Point mutations in a minibinder against a Corynebacterium N-acetyltransferase

The target is an N-acetyltransferase from Corynebacterium.

Target sequence: MEQTSSPGTNAAQGDSRLEVSRTESSYLLDVEGQRAGFADFLDRGEVRDFNHTVVFPEFRGRGLSAPLIEGALQDTRRAGLKVRPTCSAVARFIEGNPEYQDLVVQEG

Starting binder sequence: SEELSEEEEEILEEIYEEIDYLENKLRRNGLDLNYLFEDDEGKKVSLRFLIKRIRKLIRRKDLKAAIKYFRKFVEFYLEAKEQ

Predicted starting complex, target first:
């Protein structure tokens, strides 16, 4: 039952194997099969509101929030949804990666 | 002689803030903090128990145990959200 619910992103970051998967309410990051973090979201109509992002302490300092968030944004684009970057980690990622700016909902 | 570094103290503060945030989120969503989950060892624990345990470990500056229980708490938090 806990099979990946989305074949979204299997991005390699550095020398580690990274997998981003999605549940009904969260994106999950696994590094070499170990859970490294997650990003919570809430869908409201055609807008996916990213409201909380966590990377576990053992995985900090490795830049792992970036592949988690990028995988989440890519999956959201494939789903045809817009993004509300309520979480500051997601907002900062988009500021640093303008190719995702077109996903951001322009109205509150 | 296991005084925590400034960075390790910061980790404990972040865990404390994170479990407080997630507890409030669970309560806003009406989830039962007393529901029992079964861990890898077959032990039945609730989110409420884990929150209390983690806070105690943080007060004791037990970084390794706090991280271990925080991971378990997050695993059950994620599971609870999908019910």
């Amino acid at each position: 039952m806990e099979q990946t619910s989305s074949p979204g992103t299997n991005a390699a970051q550095g020398d580690s194997r990274l997998e981003v998967s999605r549940t009904e309410s969260s994106y999950l990051l696994d590094v070499e099969g170990q859970r490294a973090g997650f990003a919570d979201f809430l869908d409201r109509g055609e807008v996916r509101d990213f409201n909380h992002t966590v990377v576990f302490p053992e995985f900090r300092g490795r830049g792992l929030s970036a592949p988690l968030i990028e995988g989440a944004l890519q999956d959201t684009r494939r789903a045809g949804l817009k993004v509300r970057p309520t979480c500051s980690a997601v907002a900062r990622f988009i500021e640093g990666n303008p190719e995702y700016q077109d996903l951001v909902v322009q109205e509150g | 002689s296991e005084e925590l570094s400034e960075e390790e103290e910061e980790i404990l503060e972040e865990i404390y803030e994170e479990i407080d945030y997630l507890e409030n989120k669970l309560r806003r969503n009406g989830l039962d903090l007393n529901y029992l989950f079964e861990d890898d060892e077959g032990k039945k624990v609730s989110l409420r128990f884990l929150i209390k345990r983690i806070r105690k470990l943080i007060r004791r500056k037990d970084l390794k145990a706090a991280i271990k229980y925080f991971r378990k708490f997050v695993e059950f938090y994620l599971e609870a959200k999908e019910q």

All structures and binding outcomes described here are computed, and none has been measured.

1. The first mutant is I15V, in helix 1 of the binder, where the isoleucine only grazes target P57. Predicted affinity is essentially unchanged, and the starting design remains the parent. The shorter valine makes no lasting contact with the target, which suggests that the original contact contributes little.

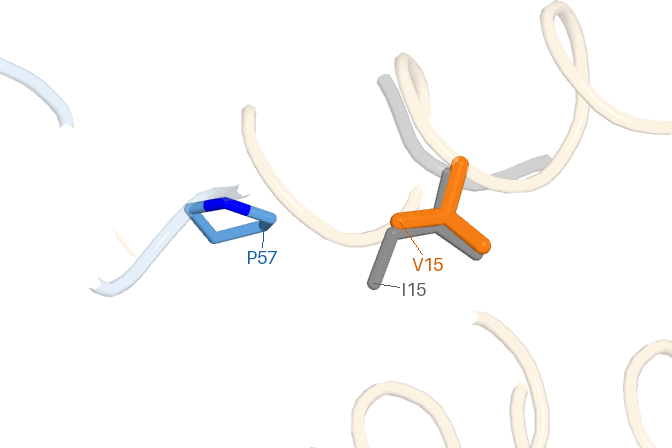
I15V beside target P57, with the old side chain in gray, the new one in orange and the target in blue. Dashes in these pictures mark polar contacts in a single prediction; the description keeps to bonds found in a majority of the models.

2. E82D shortens a helix 3 glutamate that hydrogen-bonds to target T23, S25 and the backbone of E24. The mutant ranks level with the parent and is not kept. Aspartate preserves the bonds to T23 and S25, which apparently suffices, even though it loses the backbone bond and lies near the like charge of E24.

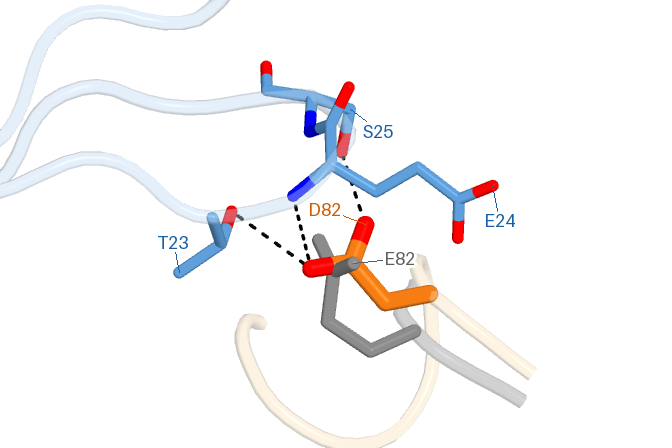
E82D with target T23, E24 and S25.

3. Y21N replaces a helix 1 tyrosine that rests against target H52. Predicted affinity decreases. Asparagine still touches H52, so the contacts alone do not explain the loss, although a small polar amide may cover the histidine ring less well than a nonpolar surface does.

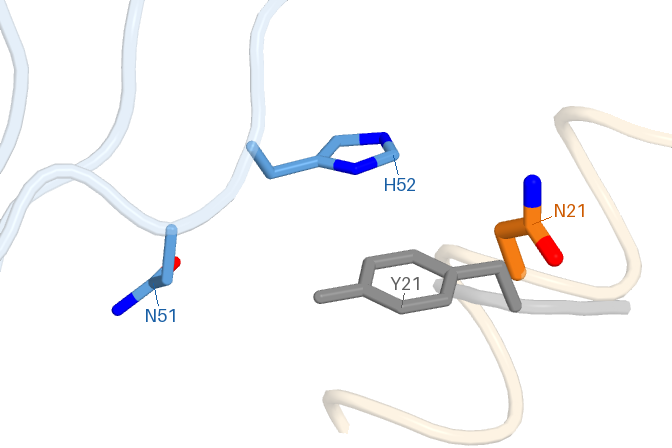
Y21N with target N51 and H52.

4. E82Q removes the charge from the glutamate bonded to the target's T23–S25 loop while keeping its length. This mutant ranks worse. Glutamine touches T23 but forms none of the hydrogen bonds, and binder I67 loses contact with target P57. Since aspartate is tolerated, the carboxylate, a strong acceptor for hydroxyl groups, seems to matter more than reach.

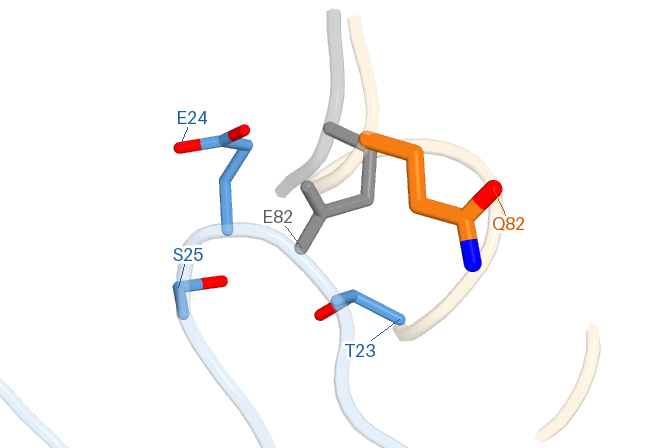
E82Q with target T23, E24 and S25.

5. E82Y puts an aromatic ring in place of the same loop-binding glutamate. The result is a predicted loss. Tyrosine leaves the loop and only brushes target D40, while binder K81 loses its salt bridge to D40 and its hydrogen bonds to target S26 and the S25 backbone. The bulky ring probably unsettles the neighbouring polar network as well as removing the carboxylate.

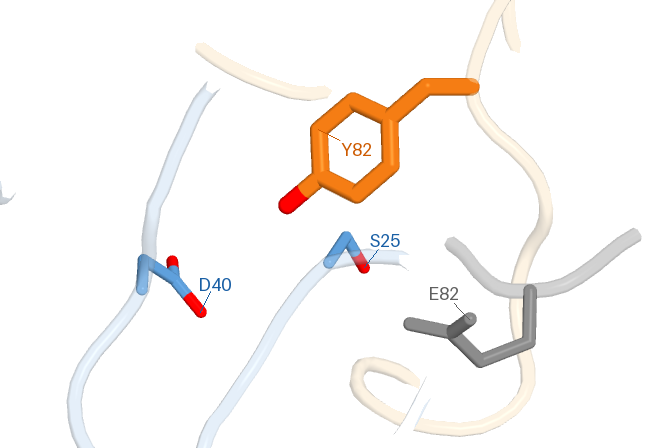
E82Y with target S25 and D40, the old binder being superimposed on the new pose.

6. R71D reverses a charge in helix 3, where the arginine pairs with target E58, lies against F56 and hydrogen-bonds to the backbone of R35. The mutant scores below the parent. Aspartate still touches F56 but places a negative charge beside E58, so attraction likely gives way to repulsion. Elsewhere, binder F70 loses target F56, while binder I11 gains contact with target R60.

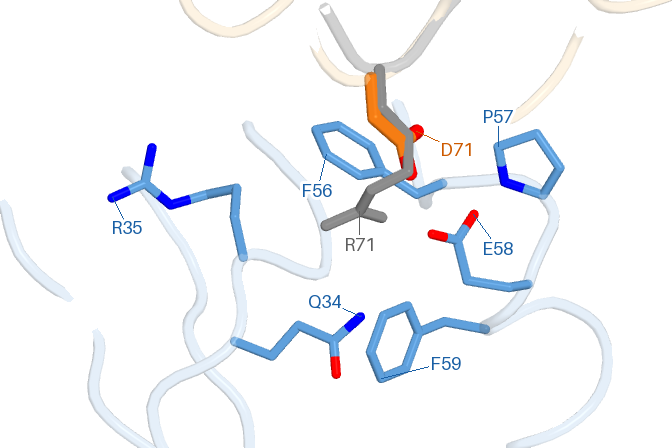
R71D with nearby target residues, including R35, F56 and E58.

7. Y77H changes a helix 3 tyrosine whose ring packs against target F38 and whose hydroxyl bonds to D40. Predicted affinity decreases sharply. The mutant cannot be placed on the target with confidence, so its contacts are unknown. Histidine is shorter and more polar, and may be unable to serve both partners at once.

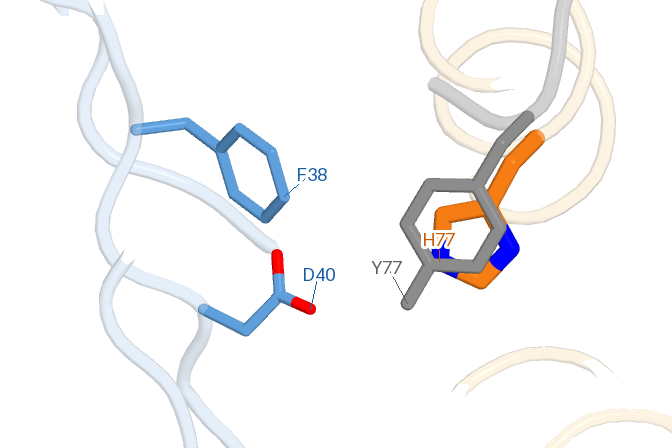
Y77H with target F38 and D40.

8. L22V shortens a helix 1 leucine that makes only slight contact with target F38 and H52. A large predicted loss follows. Valine holds no persistent contact with the target, but losing such light contacts hardly explains the size of the effect. A short, β-branched residue may also disturb the helix or the packing between the binder's own helices.

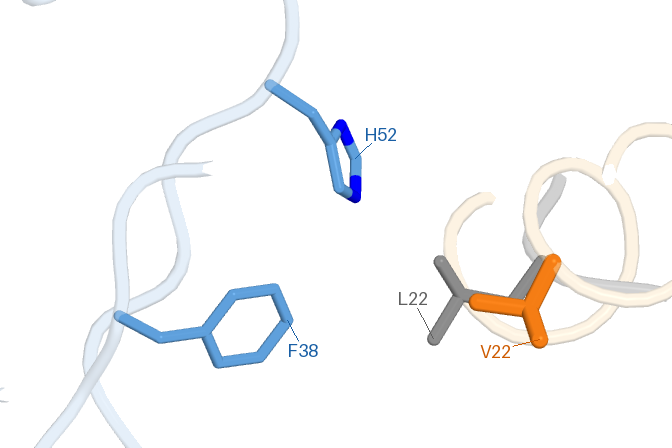
L22V with target F38 and H52.

9. Y77W enlarges the ring that sits on target F38 and removes the hydroxyl bonded to D40. The mutant ranks worse, though the drop is smaller than with histidine. Tryptophan packs against both residues but makes no hydrogen bond to D40. Together, the two substitutions suggest that this site favors both a hydrophobic ring and a well-placed hydroxyl.

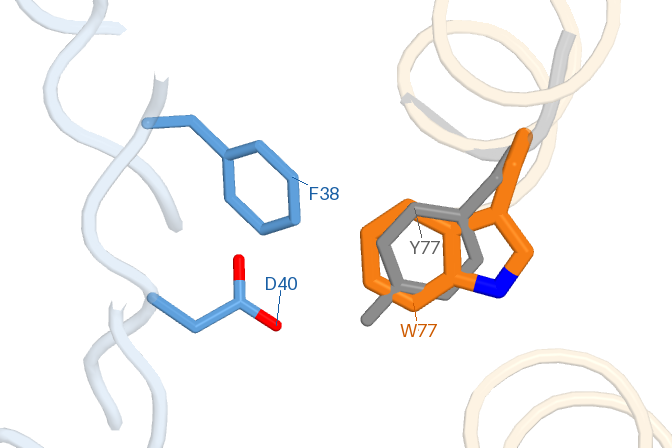
Y77W with target F38 and D40.

10. E14Q neutralizes a helix 1 glutamate that forms a salt bridge with target R60. There is no appreciable change in predicted affinity, and the parent stays. Glutamine hydrogen-bonds to R60 instead, and binder I67 slips away from target P57. A neutral polar partner appears adequate for this arginine.

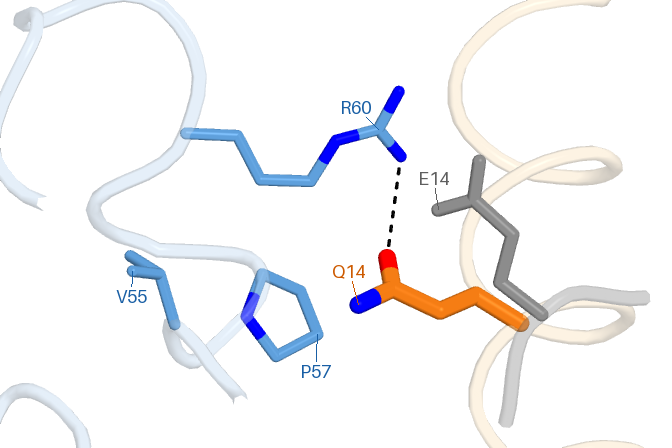
E14Q with target V55, P57 and R60.

11. R71N substitutes a neutral amide for the arginine that contacts target F56, E58 and the R35 backbone. Predicted affinity decreases. Asparagine touches F56 and hydrogen-bonds to E58, but the salt bridge and backbone bond are gone. Repulsion therefore cannot be the only problem at this position, and arginine's positive charge or length probably contributes in its own right.

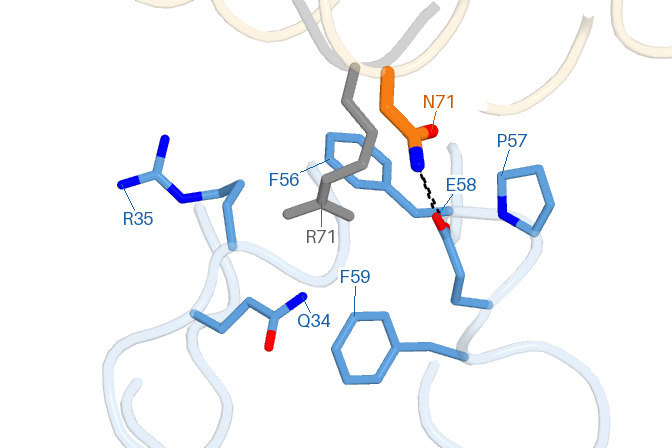
R71N with nearby target residues, including R35, F56 and E58.

12. E18H alters a helix 1 glutamate that touches and hydrogen-bonds to target H52. This mutant scores above the parent and replaces it. Histidine keeps both interactions and also packs against target V54, plausibly because its ring offers a broader surface while remaining able to hydrogen-bond. Binder I11 gains contact with target R60 and binder Y21 bonds to target N51, whereas binder E82 loses its bond to the target's E24 backbone.

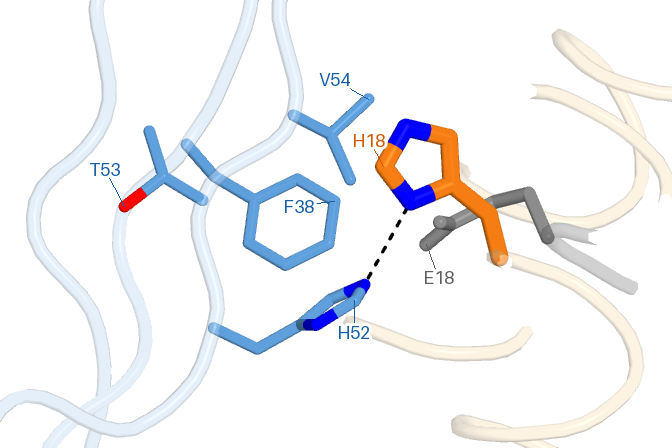
E18H with target F38, H52, T53 and V54.

13. L22M, made on the E18H parent, replaces a leucine that now packs against target H52. The two rank about equally, so leucine is retained. Methionine reaches both F38 and H52, while binder R71 loses its bond to the target's R35 backbone. Set beside the valine result, this suggests that the position needs a nonpolar side chain of about leucine's length or more.

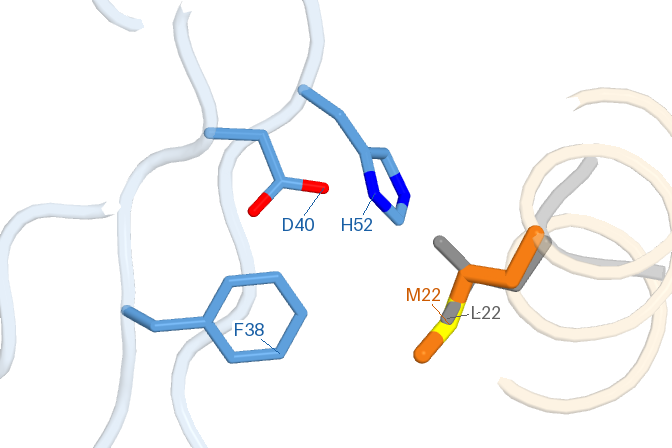
L22M with target F38, D40 and H52.

14. Y21V removes the tyrosine that, in this parent, lies against target H52 and hydrogen-bonds to the side chain and backbone of N51. Predicted affinity increases, and the mutant becomes the parent. Valine keeps the H52 contact without the N51 bonds, and binder K25 now packs against target D40. A compact nonpolar group may suit H52 and leave room for the lysine. Asparagine, tested before E18H, is also small but ranks worse, so size alone is unlikely to be the reason.

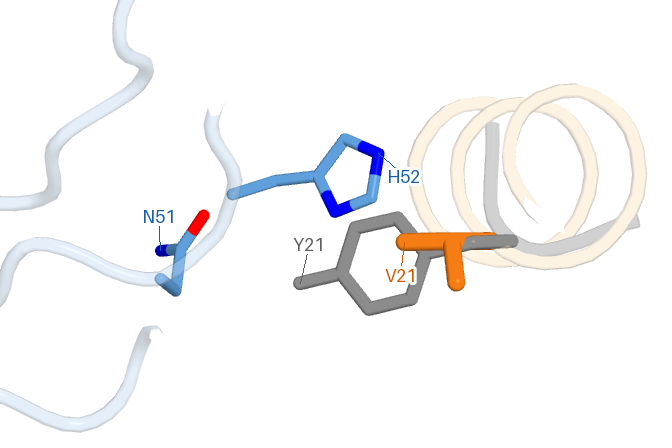
Y21V with target N51 and H52.

15. N34D introduces a negative charge in a binder loop, at a residue with no stable target contact. Predicted affinity holds steady, and the mutation is not carried forward. Aspartate likewise makes no lasting contact, as expected for a position away from the interface.

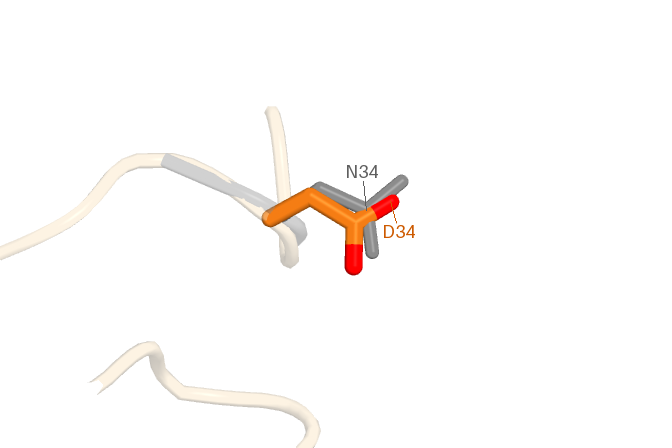
N34D, with no target residue near enough to be drawn.

16. L78N makes a polar residue of the helix 3 leucine that packs against target L28 and F38. The mutant ranks far worse. Asparagine only skims S26, F38 and D40, and the binder also loses packing between its L22 and target F38, and between its E82 and target T23. An amide is probably a poor cover for this hydrophobic strand surface, and the surrounding contacts appear to loosen with it.

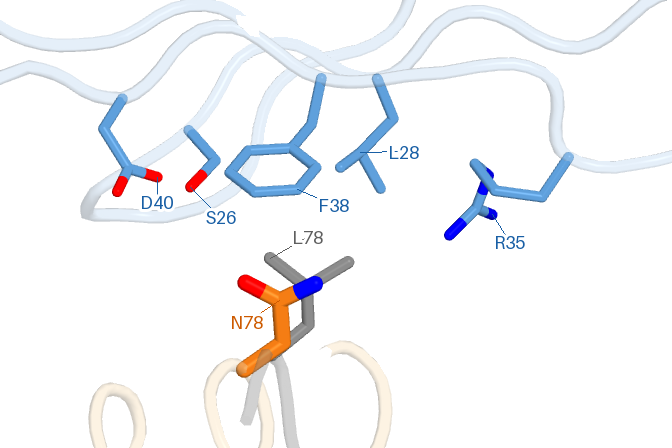
L78N with target S26, L28, R35, F38 and D40.

17. V74A trims a helix 3 valine that contacts target F38 and F56. The mutant scores on a par with the parent, which is kept. Alanine retains F56 and gives up F38. That loss may be tolerated because binder Y77 and L78 also cover the F38 ring.

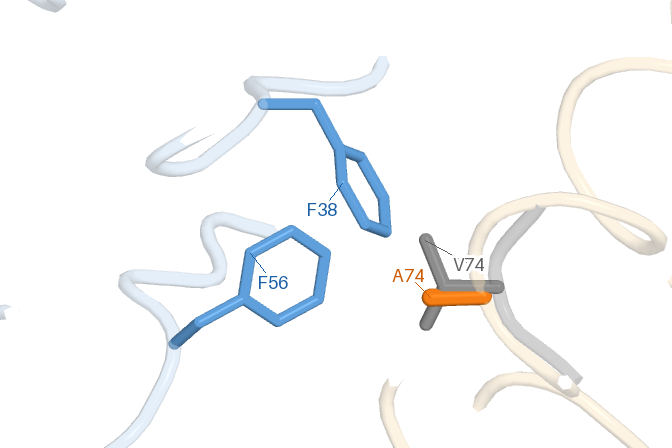
V74A with target F38 and F56.

18. E75M replaces a helix 3 glutamate that pairs with target R35 in the starting design but has no consistent contact in the current parent. The outcome is neither a predicted gain nor a loss, and the parent stands. Methionine lies against R35, while binder I67 gains target E58 and binder F70 gains target P57. Additional contacts evidently need not improve the ranking.

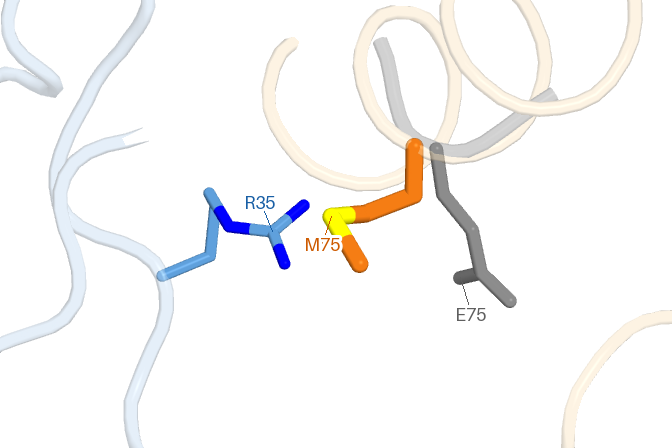
E75M with target R35.

The best design is E18H+Y21V, from mutant 14. It ranks far better than the starting design, and its interface is predicted with confidence.

Final binder sequence: SEELSEEEEEILEEIYEHIDVLENKLRRNGLDLNYLFEDDEGKKVSLRFLIKRIRKLIRRKDLKAAIKYFRKFVEFYLEAKEQ

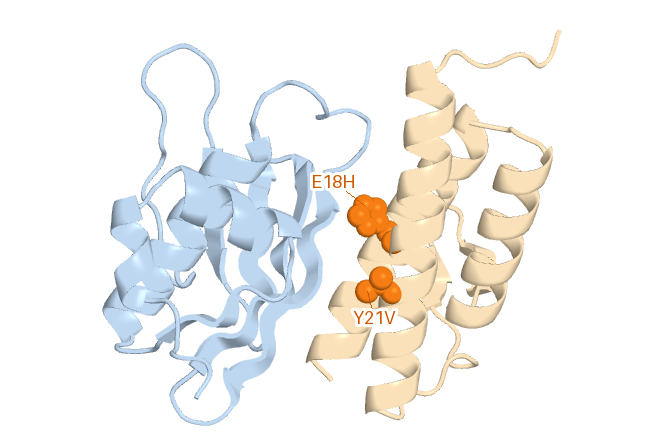
The final complex, with the target in pale blue, the binder in pale orange and the side chains that differ from the start as orange spheres.

Against this target, the predictions favor hydrophobic packing on the strand surface around L28 and F38, bordered by specific polar contacts. Helix 3 of the binder supplies much of both. Leucine at 78 covers target L28 and F38, and tyrosine at 77 joins F38 packing to a hydrogen bond with D40. Position 82 favors a carboxylate of either length for target T23 and S25, and position 71 favors arginine opposite target E58. Binder K25 and K81 pair with target D40, and binder F70 packs on target V54 and F56, although none of these binder residues is tested by mutation.

In helix 1, the predictions favor close packing around target H52, with histidine at 18, a compact nonpolar valine at 21, and leucine or methionine at 22. Binder positions 14, 15, 34, 74 and 75 tolerate the substitutions tried. The changes predicted to cost most are a small polar residue at 78, histidine at 77 and valine at 22. The predictions also disfavor tryptophan at 77, asparagine at 21, and removing the charge at 71 or 82.